Mutations in a minibinder against a phage head-tail joining protein

The target is a phage head-tail joining protein from Eubacteriales.

Target sequence: MRKMNQRIIISKYIGEVQNDNGFDEPTWDDEYYSCWSAFKQVSGKEFISAKANNSENIVTFTVRYCNKTKVLLEVGETKKYKVIYKNNDYDILFCSDYNNLHQWIDIKAEVKV

Starting binder sequence: NLLIRIVRILLRILQRRTDRLAMQRRRERRQRRRQHGQQQNPNQPDPDDPNAPPDPEDDEPDPEIEQIEIIQAILRRLLRRLQAQQ

Folding the sequences together gives this model.
Amino acid sequence: MRKMNQRIIISKYIGEVQNDNGFDEPTWDDEYYSCWSAFKQVSGKEFISAKANNSENIVTFTVRYCNKTKVLLEVGETKKYKVIYKNNDYDILFCSDYNNLHQWIDIKAEVKV
Amino acid sequence: NLLIRIVRILLRILQRRTDRLAMQRRRERRQRRRQHGQQQNPNQPDPDDPNAPPDPEDDEPDPEIEQIEIIQAILRRLLRRLQAQQ
């Protein structure tokens, strides 16, 4: 197991509000859940074999499986969450339950530019 | 924009504070466990090792950290509004 020594915030989409220019903007609950995680940047070799795109900023956050994080595994719910790490937003690409053991969740994410 | 820079600086300061508090709570919890009987297990992780495997209690709410996280959330909302106006 990689070392769980990085703090992250899992933020939950609340809804949209109209901004001063008349456009809808998403609002986020940045207090949804904060936790320890293991951080890994995807290697170039893993990136090529895993997906045919050119993003080198794909990372994995591994977090404990719990009531607050298991929702990330539900189809349709995953897109309602994002990760905040070192004050940067990361879009969640997908999540998986490690070996279906209900112990650890791998969050594949990409930094939002 | 000066306000955006100020808010970003505040967010970095608060993030460093929450990181330090979270690590301190982790070390304190592991030291208490060590004193209360974990000494019979020589494979127990060093409470001062920041890379030790996590305990489930490490993710339990801490009132002081939660207070700072509320402030961070308010500042992030402000930052998002300021950035949208540019």

However plausible they look, the structures and binding effects described here are all computed predictions, not measurements.

1. Would the Arg76→Tyr mutant bind the target better or worse than its parent, the starting binder? Prediction: Far worse. In the parent, Arg76 on helix 2 lies against target Ile84 and hydrogen-bonds to target Asn87. With tyrosine there, the binder cannot be placed reliably on the target. Arginine offers a flexible stalk for packing and a polar tip for bonding, a combination that a rigid ring probably cannot reproduce here. Arg76 stays.

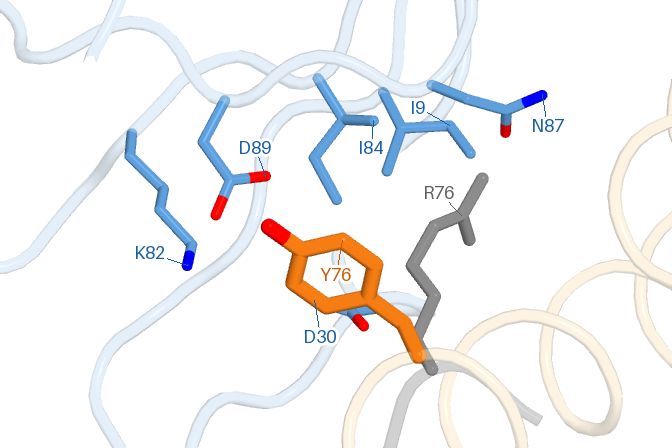
Arg76→Tyr, with the old side chain in gray, the new one in orange, and target residues including Asp30, Ile84 and Asn87 in blue. Only one of the repeated predictions is pictured each time, with dashes for its possible hydrogen bonds; the description keeps to bonds found in a majority of the models.

2. What happens to binding when the binder carries Ala22→Met? Prediction: Binding probably deteriorates sharply. The methyl group of Ala22, on helix 1, rests against target Arg7 and Trp36, whereas the mutant has no dependable bound arrangement. The helix seems to pass too close to these residues to leave room for a long side chain. The parent is kept.

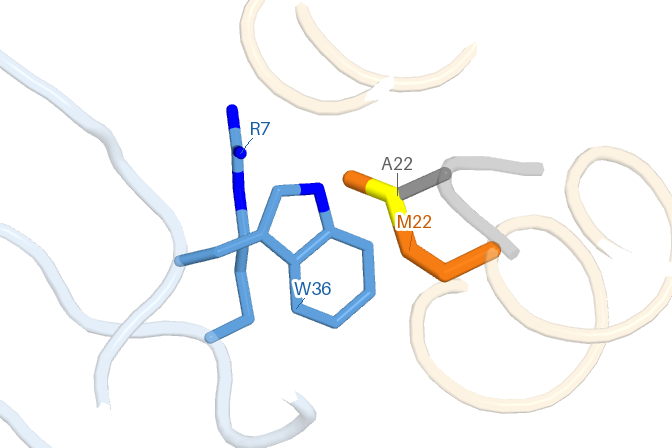
Ala22→Met beside target Arg7 and Trp36.

3. Does Arg80→Asp weaken or strengthen the association with the target? Prediction: It weakens it greatly. Arg80 on helix 2 touches target Trp28 and forms a salt bridge with target Asp30, although it also lies near the positive charge of target Lys82. The mutant's position on the target is uncertain. Aspartate might suit the lysine, but it would have less reach and would repel Asp30, which plausibly costs more. Arg80 stays.

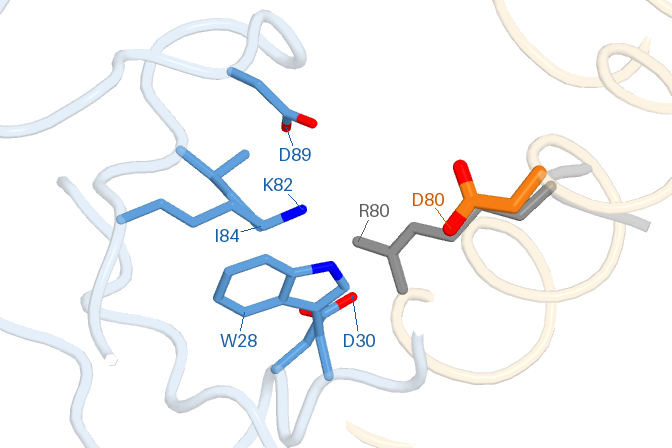
Arg80→Asp with target Trp28, Asp30, Lys82, Ile84 and Asp89.

4. Would the Gln15→Ile mutant bind better or worse than the parent? Prediction: Much worse. Gln15 on helix 1 only grazes target Asn87, yet no trustworthy complex emerges once isoleucine replaces it. So faint a contact does not explain so large a loss. The parent is unchanged.

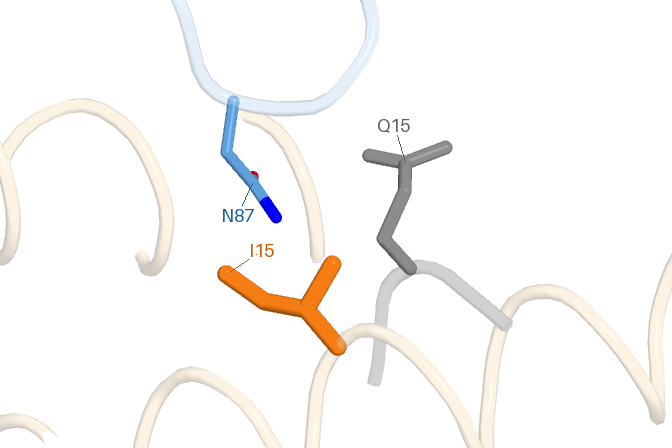
Gln15→Ile near target Asn87.

5. What happens to binding when the binder carries Asp55→Glu? Prediction: Binding probably improves. Asp55, in the loop between the helices, just brushes target Arg64, and the longer glutamate has no lasting contact with the target. The binder shifts, however. Its Gln15 now meets target Lys86, Asp19 forms a salt bridge with that lysine, and Thr18 meets target Arg7. In exchange, Ala22 leaves target Arg7, Met23 leaves target Trp36, and Arg26 loses its hydrogen bond to the backbone of target Met4. The benefit therefore appears to be indirect. This mutant becomes the parent.

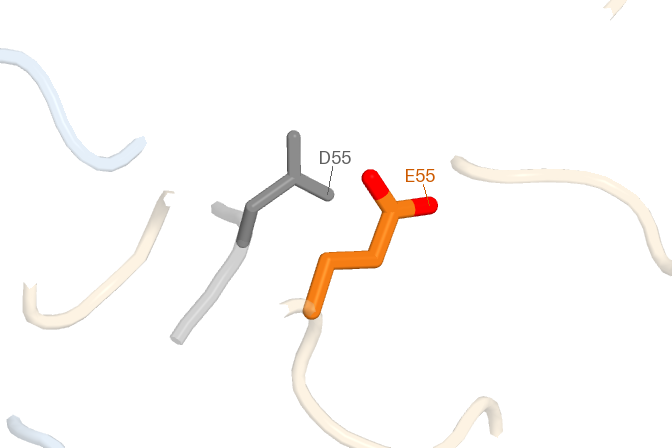
Asp55→Glu, with no target residue close enough to be drawn.

6. Does Ile65→Met weaken or strengthen the association? Prediction: It weakens it severely. In the parent, Ile65 on helix 2 nestles against target Arg7 and Trp36, while the mutant finds no convincing placement. Both side chains are hydrophobic, so shape is the likelier issue: compact, branched isoleucine may fill this spot in a way that flexible methionine cannot. Ile65 is retained.

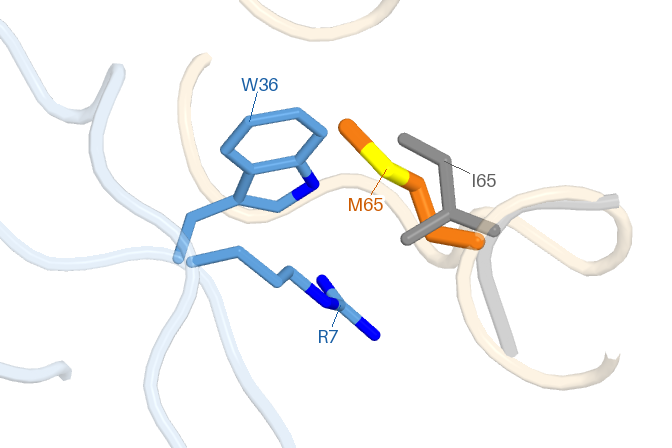
Ile65→Met beside target Arg7 and Trp36.

7. Would the Arg77→His mutant bind better or worse than the parent? Prediction: Better. Arg77 on helix 2 forms a salt bridge with target Glu31, and histidine gives this up without finding a steady partner. The binder moves again, bringing Leu11, Ala22 and Met23 against target Asn87, Arg7 and Trp36, respectively. It loses the contacts of Thr18 with target Arg7, Asp19 with target Lys86, and Arg25 with target Trp36. The nonpolar packing gained along helix 1 may be worth more than the lost contacts. His77 is carried forward with Glu55.

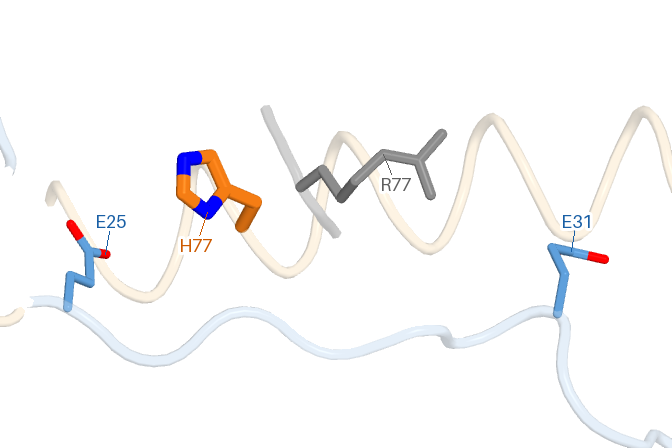
Arg77→His with target Glu25 and Glu31.

8. What happens to binding when the binder carries Ile70→Arg? Prediction: Binding probably improves. Ile70 on helix 2 lies against target Glu31 and hydrogen-bonds to it through the binder's backbone. Arginine keeps the packing and makes a salt bridge in place of that bond. An unfavorable approach between binder Glu69 and target Glu31 also disappears. A positive side chain seems a better match than a hydrocarbon for this acidic spot, and Arg70 joins the parent.

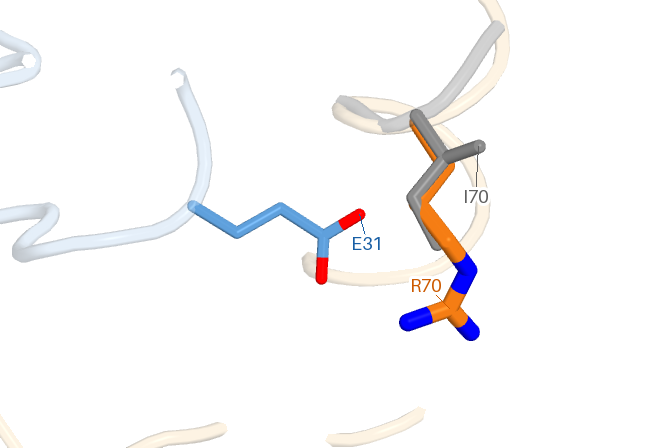
Ile70→Arg next to target Glu31.

9. Does Pro53→Glu weaken or strengthen the association? Prediction: It weakens it. Pro53 in the loop sits against target Met1 and Trp104, whereas glutamate only skims target Met1 and Arg2. The backbone of binder Pro54 gains a hydrogen bond to target Arg64, but Gln15 parts from target Lys86. A flexible, charged residue is probably a poor substitute for a proline ring on this nonpolar patch. Pro53 stays.

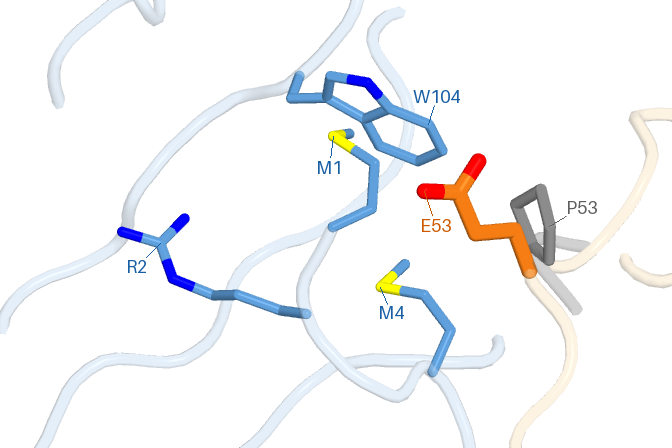
Pro53→Glu among target Met1, Arg2, Met4 and Trp104.

10. Would the Met23→Tyr mutant bind better or worse than the parent? Prediction: Worse. Met23 on helix 1 leans on target Trp36, but tyrosine holds no steady contact and the binder shifts. Gln15, Thr18 and Asp19 pick up target Asn87, Arg7 and Lys86, respectively. Meanwhile Leu11 and Ala22 lose their packing against target Asn87 and Arg7, and Arg26 loses its bond to the backbone of target Met4. Pliable methionine may fit against the tryptophan where a bulky ring cannot. The parent is kept.

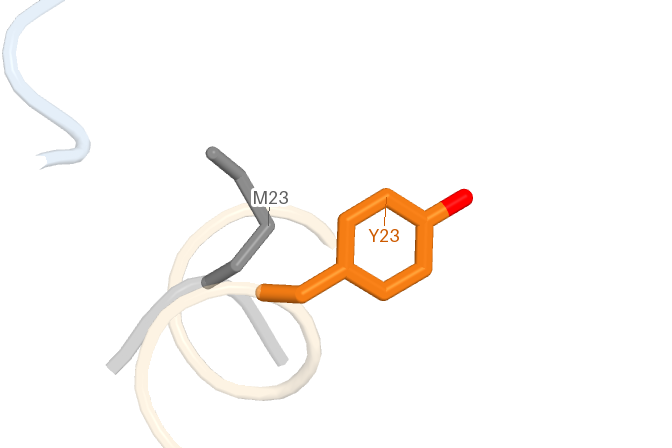
Met23→Tyr, with no target residue near enough to appear.

11. What happens to binding when the binder carries Pro53→Phe? Prediction: Binding probably deteriorates. Phenylalanine preserves this loop position's contact with target Met1 but not the one with target Trp104. Glutamate also loses Trp104, which suggests that being nonpolar is not enough and that proline's compact shape or its restraint on the backbone matters. Pro53 again stays.

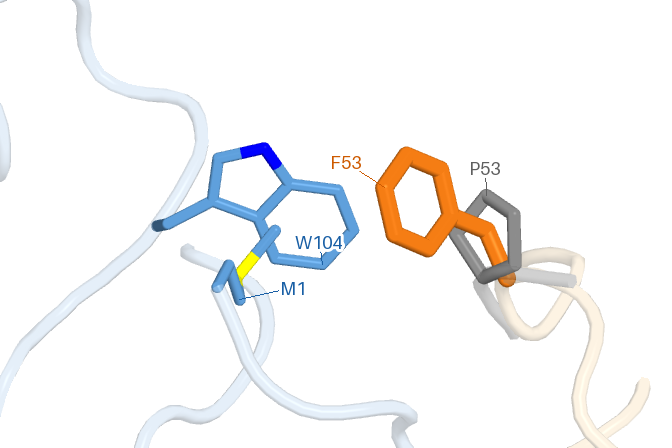
Pro53→Phe with target Met1 and Trp104.

12. Does Glu55→Leu weaken or strengthen the association? Prediction: It does neither to any clear degree. In the current parent, Glu55 makes only glancing contact with target Arg64, and leucine does the same. Elsewhere, the backbone of Pro54 gains a hydrogen bond to that arginine, while Gln15 loses touch with target Lys86. A negative charge appears dispensable at this loop position. With nothing gained, the parent keeps Glu55.

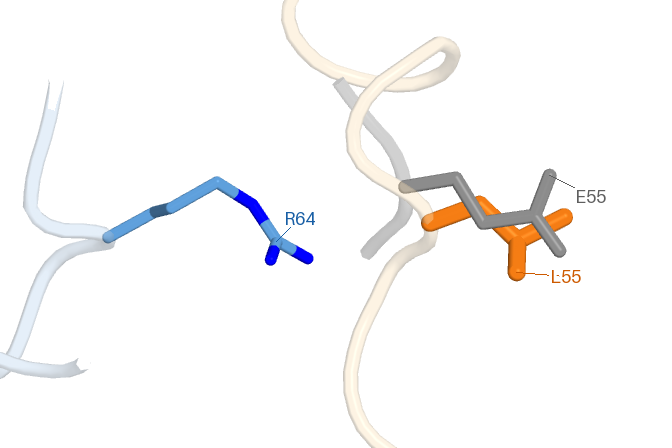
Glu55→Leu near target Arg64.

13. Would the Gln15→Leu mutant bind better or worse than the parent? Prediction: Far worse. Gln15 now rests against target Lys86, and the leucine mutant yields no reliable bound structure. Isoleucine fares similarly in the starting binder, so branched aliphatic side chains seem ill suited to this part of helix 1, though the contacts do not show why. Gln15 is retained.

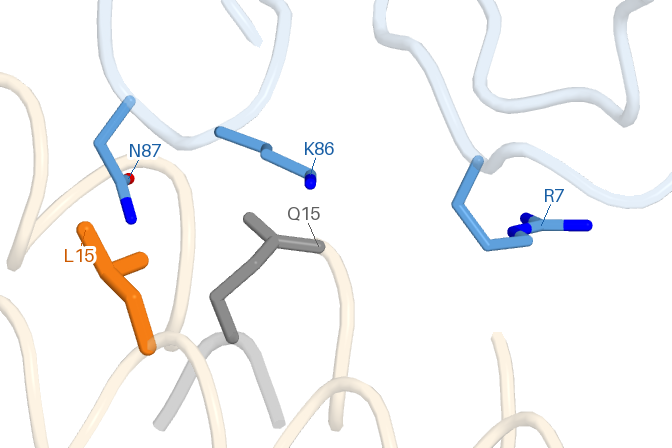
Gln15→Leu with target Arg7, Lys86 and Asn87.

14. What happens to binding when the binder carries Leu11→Arg? Prediction: Binding probably falls off steeply. Leu11 on helix 1 touches target Asn87 and hydrogen-bonds to it through the binder's backbone, and arginine preserves both interactions. The loss appears on helix 2, where Arg76 no longer bonds to or lies against Asn87. A second long, positive side chain may crowd or repel Arg76 from their shared partner, so a mutation can do harm while keeping its own contacts. Leu11 stays.

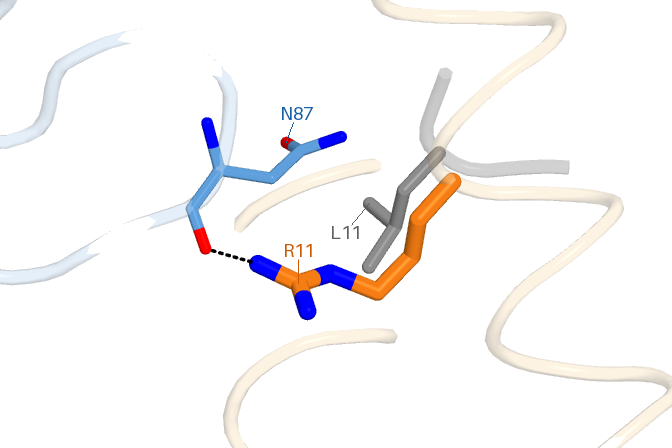
Leu11→Arg beside target Asn87.

15. Does Gln15→Trp weaken or strengthen the association? Prediction: Neither; it stays about level. Where glutamine meets only target Lys86, tryptophan spreads across target Arg7, Ile8, Ile9, Ile84, Tyr85, Lys86 and Asn87. The backbone of Pro54 also bonds to target Arg64, and Arg80 pairs with target Asp30. However, Leu11 loses its packing and Gln72 its hydrogen bond with target Asn87, and Glu69 leaves target Ile9. The broad ring may earn enough packing to offset what it displaces, as isoleucine and leucine apparently cannot. The parent is unchanged.

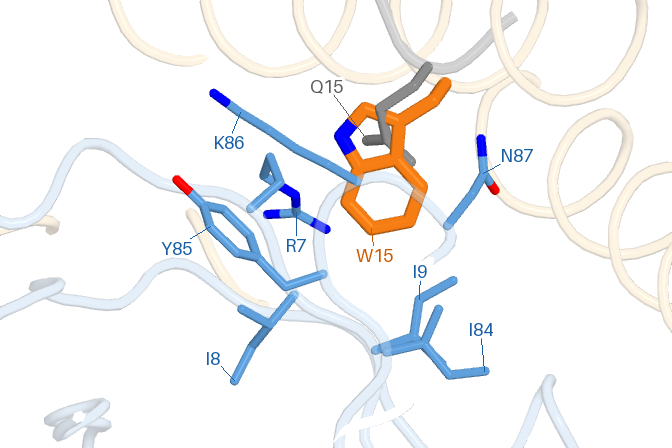
Gln15→Trp with target Arg7, Ile8, Ile9, Ile84, Tyr85, Lys86 and Asn87.

16. Would the Ala22→Ser mutant bind better or worse than the parent? Prediction: Worse. Alanine touches both target Arg7 and Trp36, while serine keeps only Trp36. A new contact between binder Pro54 and target Trp104 does not make up the difference. Taken with the methionine mutant, this suggests that the site on helix 1 needs a side chain that is both small and nonpolar. Ala22 stays.

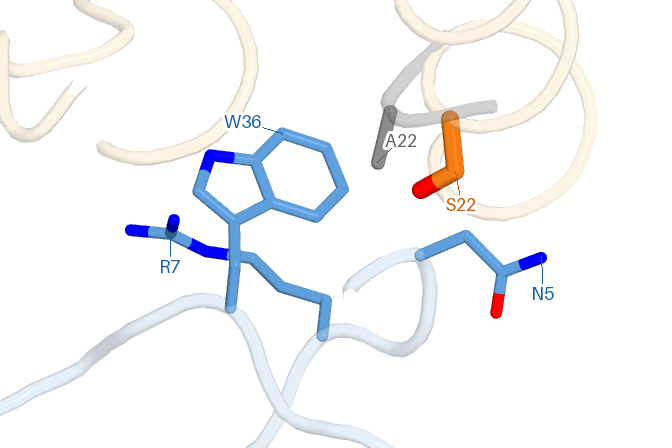
Ala22→Ser with target Asn5, Arg7 and Trp36.

17. What happens to binding when the binder carries Asn51→Val? Prediction: Binding probably deteriorates. Asn51 in the loop lies against target Lys3, whereas valine makes no persistent contact and the binder repositions. Thr18, Asp19 and Arg25 engage target Arg7, Lys86 and Trp36, respectively, while Leu11, Ala22 and Met23 lose their packing against target Asn87, Arg7 and Trp36. This roughly reverses the exchange seen with Arg77→His. Branched valine may disfavor a loop shape that asparagine allows. The parent is kept.

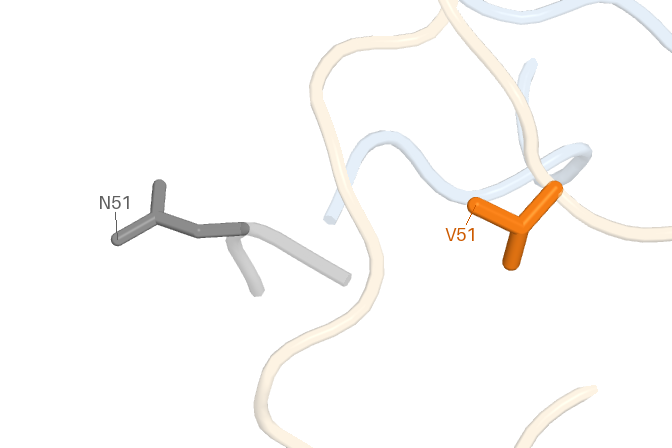
Asn51→Val, with no target residue within drawing distance.

The best design overall carries Asp55→Glu, Ile70→Arg and Arg77→His. It is predicted to bind far better than the starting binder, and its interface is modelled with confidence.

Final binder sequence: NLLIRIVRILLRILQRRTDRLAMQRRRERRQRRRQHGQQQNPNQPDPDDPNAPPEPEDDEPDPEIEQIERIQAILRHLLRRLQAQQ

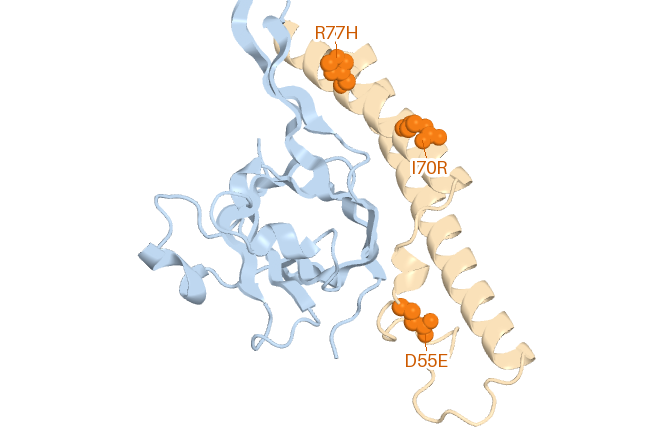
The whole final complex, with the target in pale blue, the binder in pale orange, and the changed side chains Glu55, Arg70 and His77 as orange spheres.

Around target Arg7 and Trp36, the predictions favor closely fitted nonpolar side chains on the binder: a small alanine at 22, a flexible methionine at 23 and, judging from an earlier parent, isoleucine at 65. In the loop they favor Asn51 against target Lys3 and Pro53 against target Met1 and Trp104. Binder Arg26 bonds to the backbone of target Met4, and binder Asp59 bonds to the backbone of target Trp36 and pairs with target Arg64, although no mutant tests either position.

Along helix 2, the predictions favor arginines at 70, 76 and 80, which in the final model pair with target Glu31, Asp30 and Asp89, respectively. Arg76 also shares target Asn87 with binder Leu11 and Gln72. A salt bridge is not always an advantage, since histidine is preferred at 77 without one. At the peripheral position 55, glutamate is preferred to aspartate, and leucine does about as well as glutamate.

The changes predicted to harm binding are extra bulk or polarity at 22, tyrosine at 23 or 76, methionine at 65, aspartate at 80, arginine at 11, valine at 51, and glutamate or phenylalanine at 53. Position 15 accepts glutamine or tryptophan but not isoleucine or leucine. Overall, the predictions favor matching the target's acidic patch with well-placed arginines while preserving the close packing of helix 1 and the loop.